The target is a bacterial ubiquitin Mut7-C domain-containing protein: MHLCLPYLKEVWMQVTVKLHASLRPYGRSDSNDGLFSLEMVEKATLREVIRELGIPPEKVRMILLNGRGVDSDSILSNGDRIALFPPEMAFNMYVAISFRRDLNH

The starting binder is a nanobody: QVQLQESGGGLVQPGGSLRLSCAASGFTFSKAPMRWYRQAPGEEREFVAFINDGGDVTNYADSVKGRFTISRDNGKNTLYLQMNSLKPEDTAVYFCVAQLSSGKNSWGQGTQVTVSS

Modelled complex:
């Protein structure tokens, strides 16, 4: 509905969000394994994505942006891929990733 | 055609209550996470409340916690916002927002809420 949007006059971008474990309910129930597209205002931050999805900030322990760990004030671009991890997952994944890197040299 | 129509806005005194409704059509309402946003004159739009498609997960902006309640009736394709203990700061146009399967957000036209003596 482009005609309804002139009163809000904002430039929009698309990002892809993957929600893990206890974060899944904050996405669509028909999403593919917690993966879905989300329309955001340009230059939105990850903090704004988390709020847009209705996720309490304390439920997000780790954020990957295009495969790299970032904090919530990171600014997004069109086509970005975001993965959000709850506390029960993020510690174990981080340790496992770091351990694999140390072994592969 | 996706349509979202808000209603229930109006003029109310501080401390009063209003219940907003949003009638939805043109998409599978029961599969869409829903949100309320508001926008006061000269301000950016502000998140108010979230409810997931099943209705069992909700979240609120800190400014409205304990005063506002989001709910949905998937049988009637209707989203609600119960607003209690209204303050002048709640004066805004309130928008119903649906997250569609395409990733796009669909916005209603908004309903004006004015809290004033």
């Amino acid at each position: 509905m482009h005609l309804c949007l002139p009163y809000l006059k904002e430039v929009w971008m698309q990002v892809t969000v993957k929600l893990h474990a206890s974060l899944r309910p904050y996405g669509r129930s028909d999403s593919n394994d917690g993966l879905f597209s989300l329309e955001m205002v340009e230059k939105a931050t990850l903090r704004e994505v988390i709020r847009e999805l209705g996720i309490p900030p304390e439920k997000v322990r780790m954020i990957l942006l295009n495969g790299r760990g970032v904090d919530s004030d990171s600014i997004l671009s069109n086509g970005d891929r975001i993965a959000l991890f709850p506390p029960e997952m993020a510690f174990n994944m981080y340790v496992a990733i770091s351990f694999r890197r140390d072994l592969n040299h | 055609q996706v349509q979202l129509q808000e209603s229930g806005g109006g003029l109310v005194q501080p401390g009063g209550s209003l219940r907003l409704s949003c009638a939805a059509s043109g998409f599978t309402f029961s599969k869409a996470p829903m949100r309320w946003y508001r926008q006061a004159p000269g301000e950016e739009r502000e998140f108010v409340a979230f409810i997931n498609d099943g209705g069992d997960v909700t979240n609120y902006a800190d400014s409205v916690k304990g005063r506002f309640t989001i709910s949905r009736d998937n049988g009637k394709n209707t989203l609600y916002l119960q607003m209690n203990s209204l303050k002048p700061e709640d004066t805004a146009v309130y928008f119903c927002v649906a997250q569609l399967s395409s990733g796009k957000n669909s916005w209603g036209q908004g309903t004006q809420v004015t809290v004033s003596s």

The site spans the target's P25–D30 stretch, a helix and loop from R51 to P56, and strand residues Q14 and F36–E39. At the start, CDR1 touches target R28 and E52, CDR2 lies against target P25, Y26, S29 and the region around G54, and CDR3 pairs with the backbone of target E39. Numbering is sequential along each chain, with no antibody scheme. All structures and outcomes here are computed predictions, and real binding may differ.

With V57→Q/G103→S, the binder is predicted to bind less readily than the starting design, our first baseline. Binder V57 ordinarily rests on target Y26, and binder G103 makes a backbone-to-backbone hydrogen bond with target E39. The variant has no reliable pose, so we cannot tell which contact suffers.

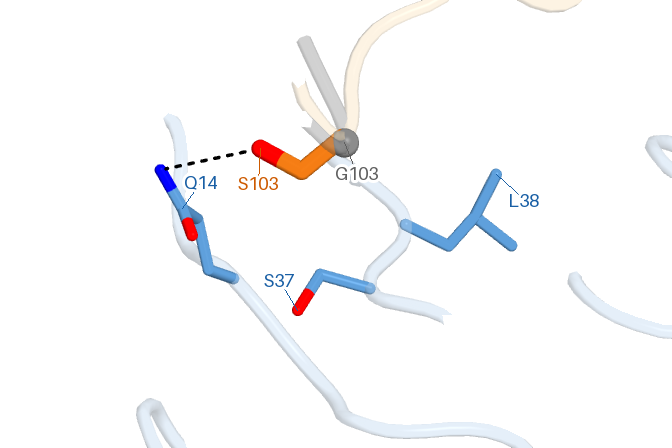
Binder G103→S near target Q14, S37 and L38, with the old side chain gray, the new one orange and target residues blue. Throughout, dashed lines are the polar contacts of just the one model drawn; only those that persist from model to model count as bonds in the text.

If we introduce V57→T/S101→D, predicted binding holds about steady. Threonine, similar to valine in shape, leans on target P25 instead of Y26. Binder position 101 only grazes target R28 either way, so the added negative charge finds no salt bridge. The baseline stays.

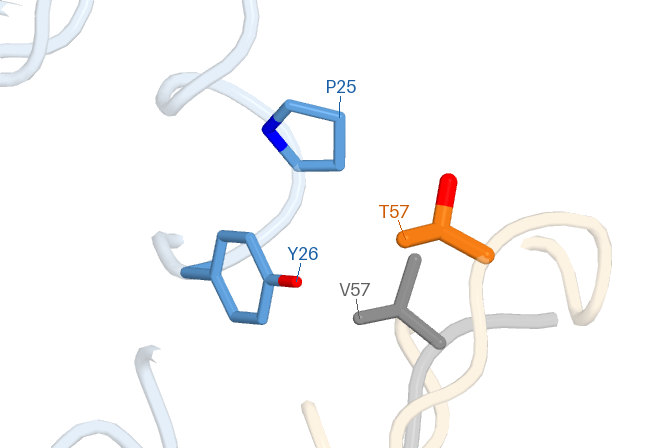
Binder V57→T beside target P25 and Y26.

The S101→W/G103→A variant is a weaker binder than the baseline in the prediction. Tryptophan spreads over target G27, R28 and F36, while alanine touches target W12 and M40 in place of glycine's bond to E39. The pose shifts, and binder K31 and P33 lose hold of target R28. The new packing apparently fails to repay those losses.

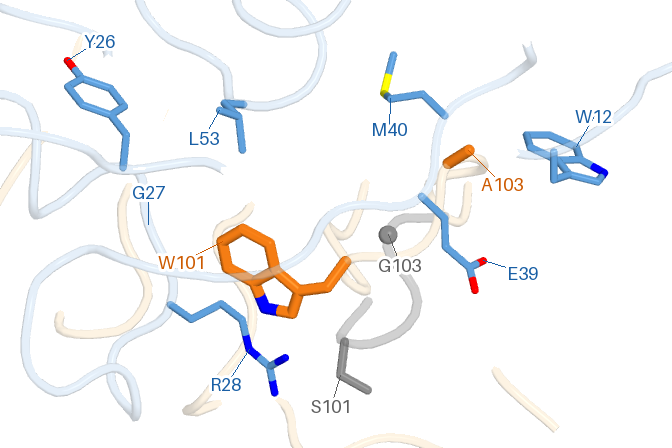
Binder S101→W/G103→A near target W12, G27, R28, E39 and M40, with the old binder overlaid on the new pose.

Given R35→V/G103→E, the binder is expected to bind far less readily, and it cannot be placed with confidence. Valine's side chain cannot reproduce the hydrogen bond from binder R35 to the backbone of target E52. Glutamate at 103 would put bulk and negative charge beside target E39. Either could be responsible.

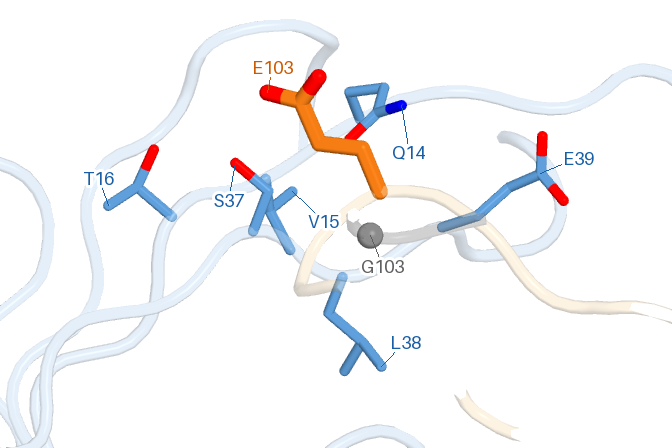
Binder G103→E, overlaid on the earlier pose, near target Q14, L38 and E39.

Introducing N52→A/D53→T leaves modelled binding much as it was. Hydrogen bonds to target P25 and S29 give way to simple packing on the same residues. Binder K31 moves its backbone bond from target R28 to S29, and binder P33 and Q99 pick up target G27 and F36, respectively. These gains may offset the losses, and the baseline is unchanged.

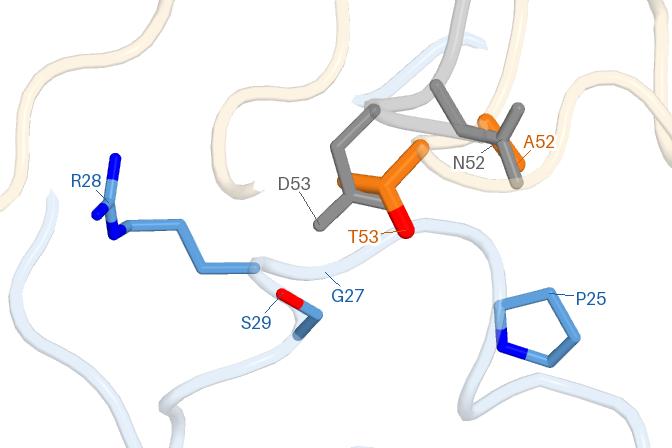
Binder N52→A/D53→T beside target P25, G27, R28 and S29.

The D53→G/G103→S variant is computed to be weaker than the baseline. Glycine at 53 gives up aspartate's grip on target S29, and binder K31 loses its bond to target R28. Serine at 103 keeps the backbone pairing with target E39, so the visible damage lies around the target's R28–S29 loop, though serine may carry its own cost.

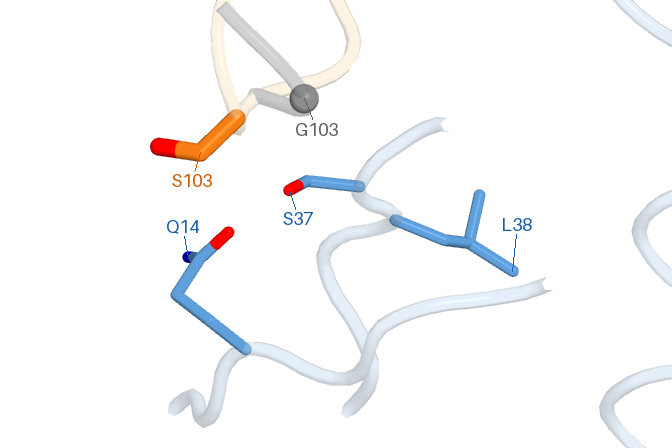
Binder G103→S near target Q14, S37 and L38.

Carrying V57→F/N105→D, the binder is predicted to engage the target far less readily. Binder N105 normally hydrogen-bonds to target E39 and E52, and an aspartate between two glutamates would plausibly be repelled. Phenylalanine may also be too large for valine's place on target Y26. Without a dependable pose, both remain inferences.

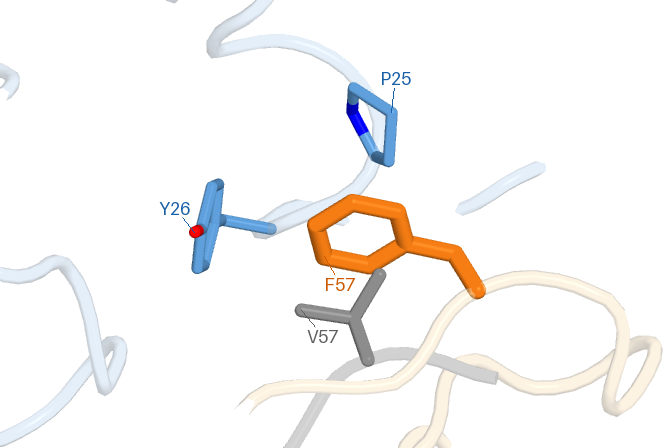
Binder V57→F beside target P25 and Y26.

If we introduce F50→D/N59→F, we see much looser predicted binding and no trustworthy pose. In the baseline, binder F50 covers target Y26, L53 and G54, a largely nonpolar patch where burying a carboxylate should be costly. Phenylalanine at 59 also lacks the amide that bonds to the backbone of target G54.

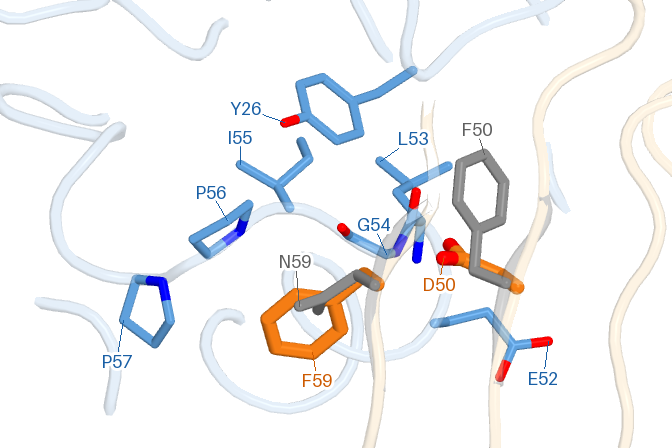
Binder F50→D/N59→F, overlaid on the earlier pose, near target Y26, L53, G54 and P56.

The R35→K/S101→A variant is a stronger predicted binder than the baseline. Lysine keeps arginine's hydrogen bond to the backbone of target E52 and adds a salt bridge to its side chain. Alanine, like serine, hardly reaches target R28. The contacts point to lysine, although the two replacements are not tested apart. Both enter the baseline.

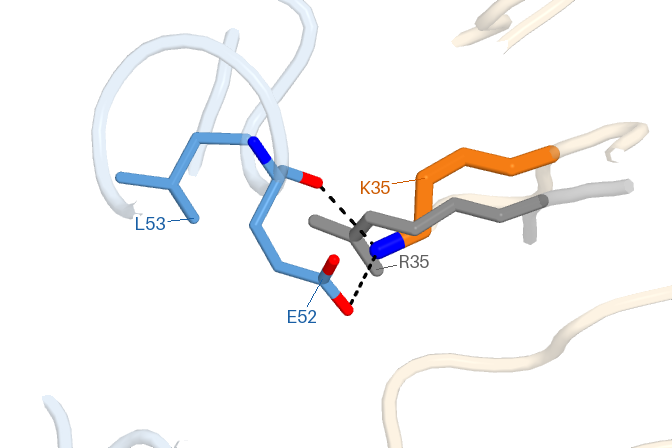
Binder R35→K beside target E52 and L53.

With K35→R/V57→R, the binder is expected to bind less readily. Arginine at 35 retains the salt bridge to target E52, and arginine at 57 lies on target P25 and Y26, as valine does in this baseline. However, the pose shifts. Binder F50 leaves target Y26, and binder N59 loses target G54 and P56. Gains elsewhere, including a salt bridge from binder K104 to target E39, seem insufficient to compensate.

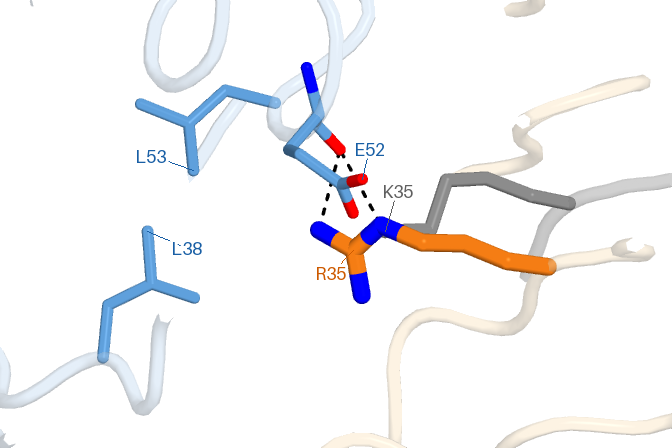
Binder K35→R near target L38, E52 and L53.

Introducing K35→R/D53→T loosens modelled binding. Here arginine keeps the bond to the backbone of target E52 and presses against E52 and L53, but the salt bridge is gone. Threonine touches target S29 without aspartate's hydrogen bonds, and binder K31 releases target R28. The loss of polar contacts is a likely cause.

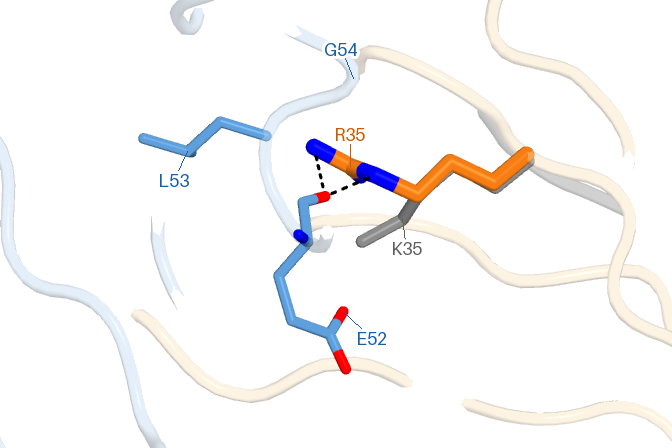
Binder K35→R beside target E52, L53 and G54.

The K31→S/D53→T variant is computed to be stronger than the baseline. Binder position 31 trades its backbone bond to target R28 for a backbone pairing with S29. Threonine again forgoes aspartate's hydrogen bonds but rests on both target R28 and S29. Binder N52 regains its bond to the backbone of target P25, and the backbone of binder S102 bonds to target Q14. Since T53 also appears in neutral and weaker variants, its value probably depends on its company. Both replacements are carried forward.

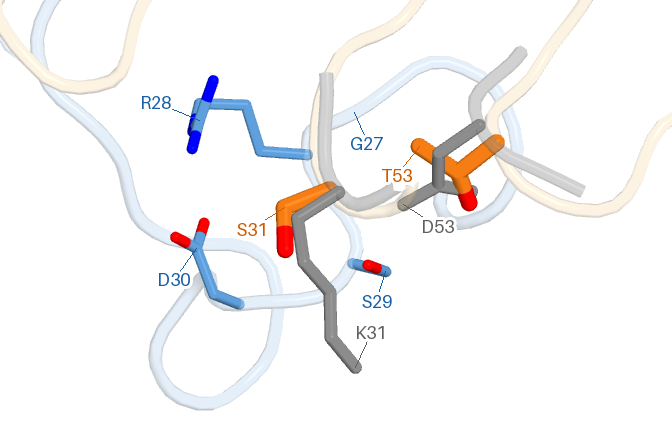
Binder K31→S/D53→T along target G27, R28, S29 and D30.

Given G54→K/N105→S, the binder is predicted to bind more readily. Binder position 54 has no lasting target contact before or after, and serine at 105 preserves asparagine's hydrogen bond to target E52. Binder S31 gains a side-chain bond to target S29, but contacts at the replaced positions do not explain the improvement. This variant becomes the baseline.

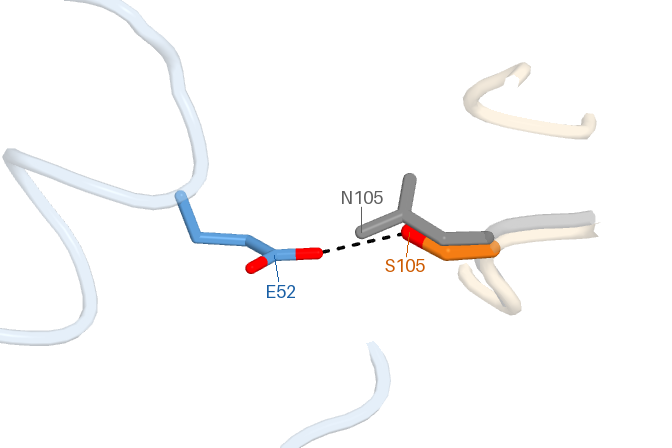
Binder N105→S beside target E52.

If we introduce F50→P/G103→S, expected binding is far looser, with no reliable pose. Proline removes the aromatic ring from target Y26, L53 and G54 and may distort the binder's own strand. Serine again adds a side chain where glycine pairs with target E39.

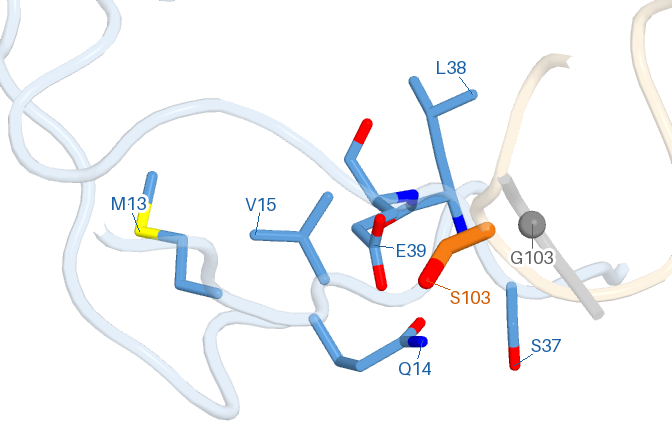
Binder G103→S, overlaid on the earlier pose, near target Q14, S37, L38 and E39.

The K35→S/A101→I variant is a far weaker binder than the baseline in the prediction. Serine, presumably too short, loses both the salt bridge and the hydrogen bond to target E52. Isoleucine settles against target R28, which alanine only brushes, but that appears to be a poor exchange.

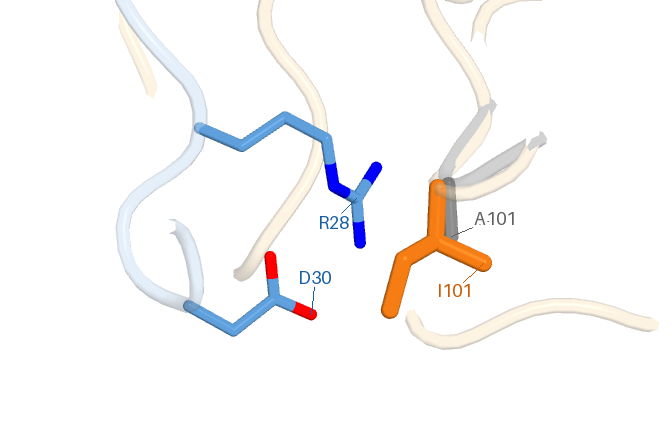
Binder A101→I near target R28 and D30.

With N52→Q/G103→E, the binder is modelled as binding far less readily, and its placement is uncertain. The longer glutamine may misalign the hydrogen bond to the backbone of target P25. Glutamate may crowd the target strand that glycine pairs with, or repel E39 there.

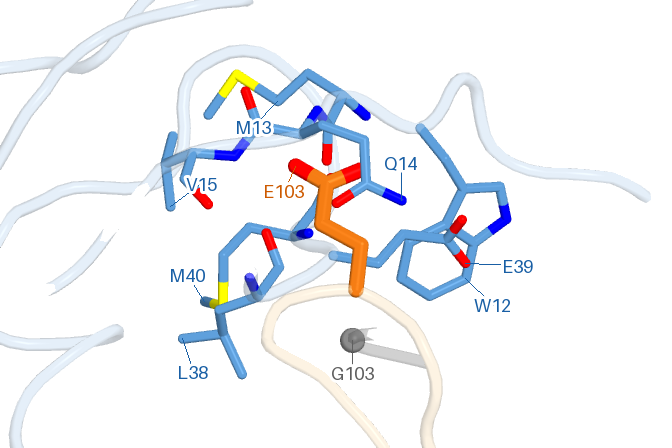
Binder G103→E, overlaid on the earlier pose, near target W12, Q14, E39 and M40.

The best design carries K31→S/R35→K/D53→T/G54→K/S101→A/N105→S. It is predicted to bind far better than the start, through a confidently modelled interface.

Its sequence is: QVQLQESGGGLVQPGGSLRLSCAASGFTFSSAPMKWYRQAPGEEREFVAFINTKGDVTNYADSVKGRFTISRDNGKNTLYLQMNSLKPEDTAVYFCVAQLASGKSSWGQGTQVTVSS

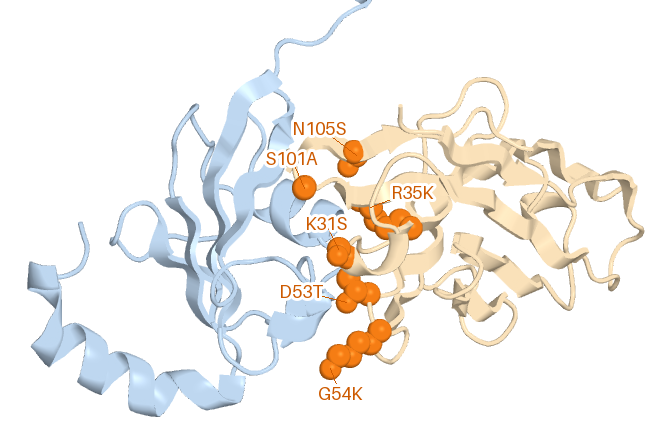
The final complex, with the target pale blue, the binder pale orange and side chains that differ from the start as orange spheres.

Against this target, the predictions favor a binder that holds target E52 with a lysine at 35 and a small, neutral hydrogen-bonding residue such as serine at 105. They favor an aromatic binder F50 over target Y26, L53 and G54, flanked by a compact valine or threonine at 57 and by N52 and N59 bonding to the target backbone. Binder S31 and T53 together suit the target's R28–S29 loop. Glycine is the safest choice at binder 103, opposite target E39, since every variant replacing it fares worse, though always alongside another replacement. Binder K54 and A101 are retained without a clear interface role.

With the same caution about paired replacements, the predictions argue against acidic residues at binder 50, 103 and 105, proline at 50, short side chains or a return to arginine at 35, and bulky side chains at 57 or 101.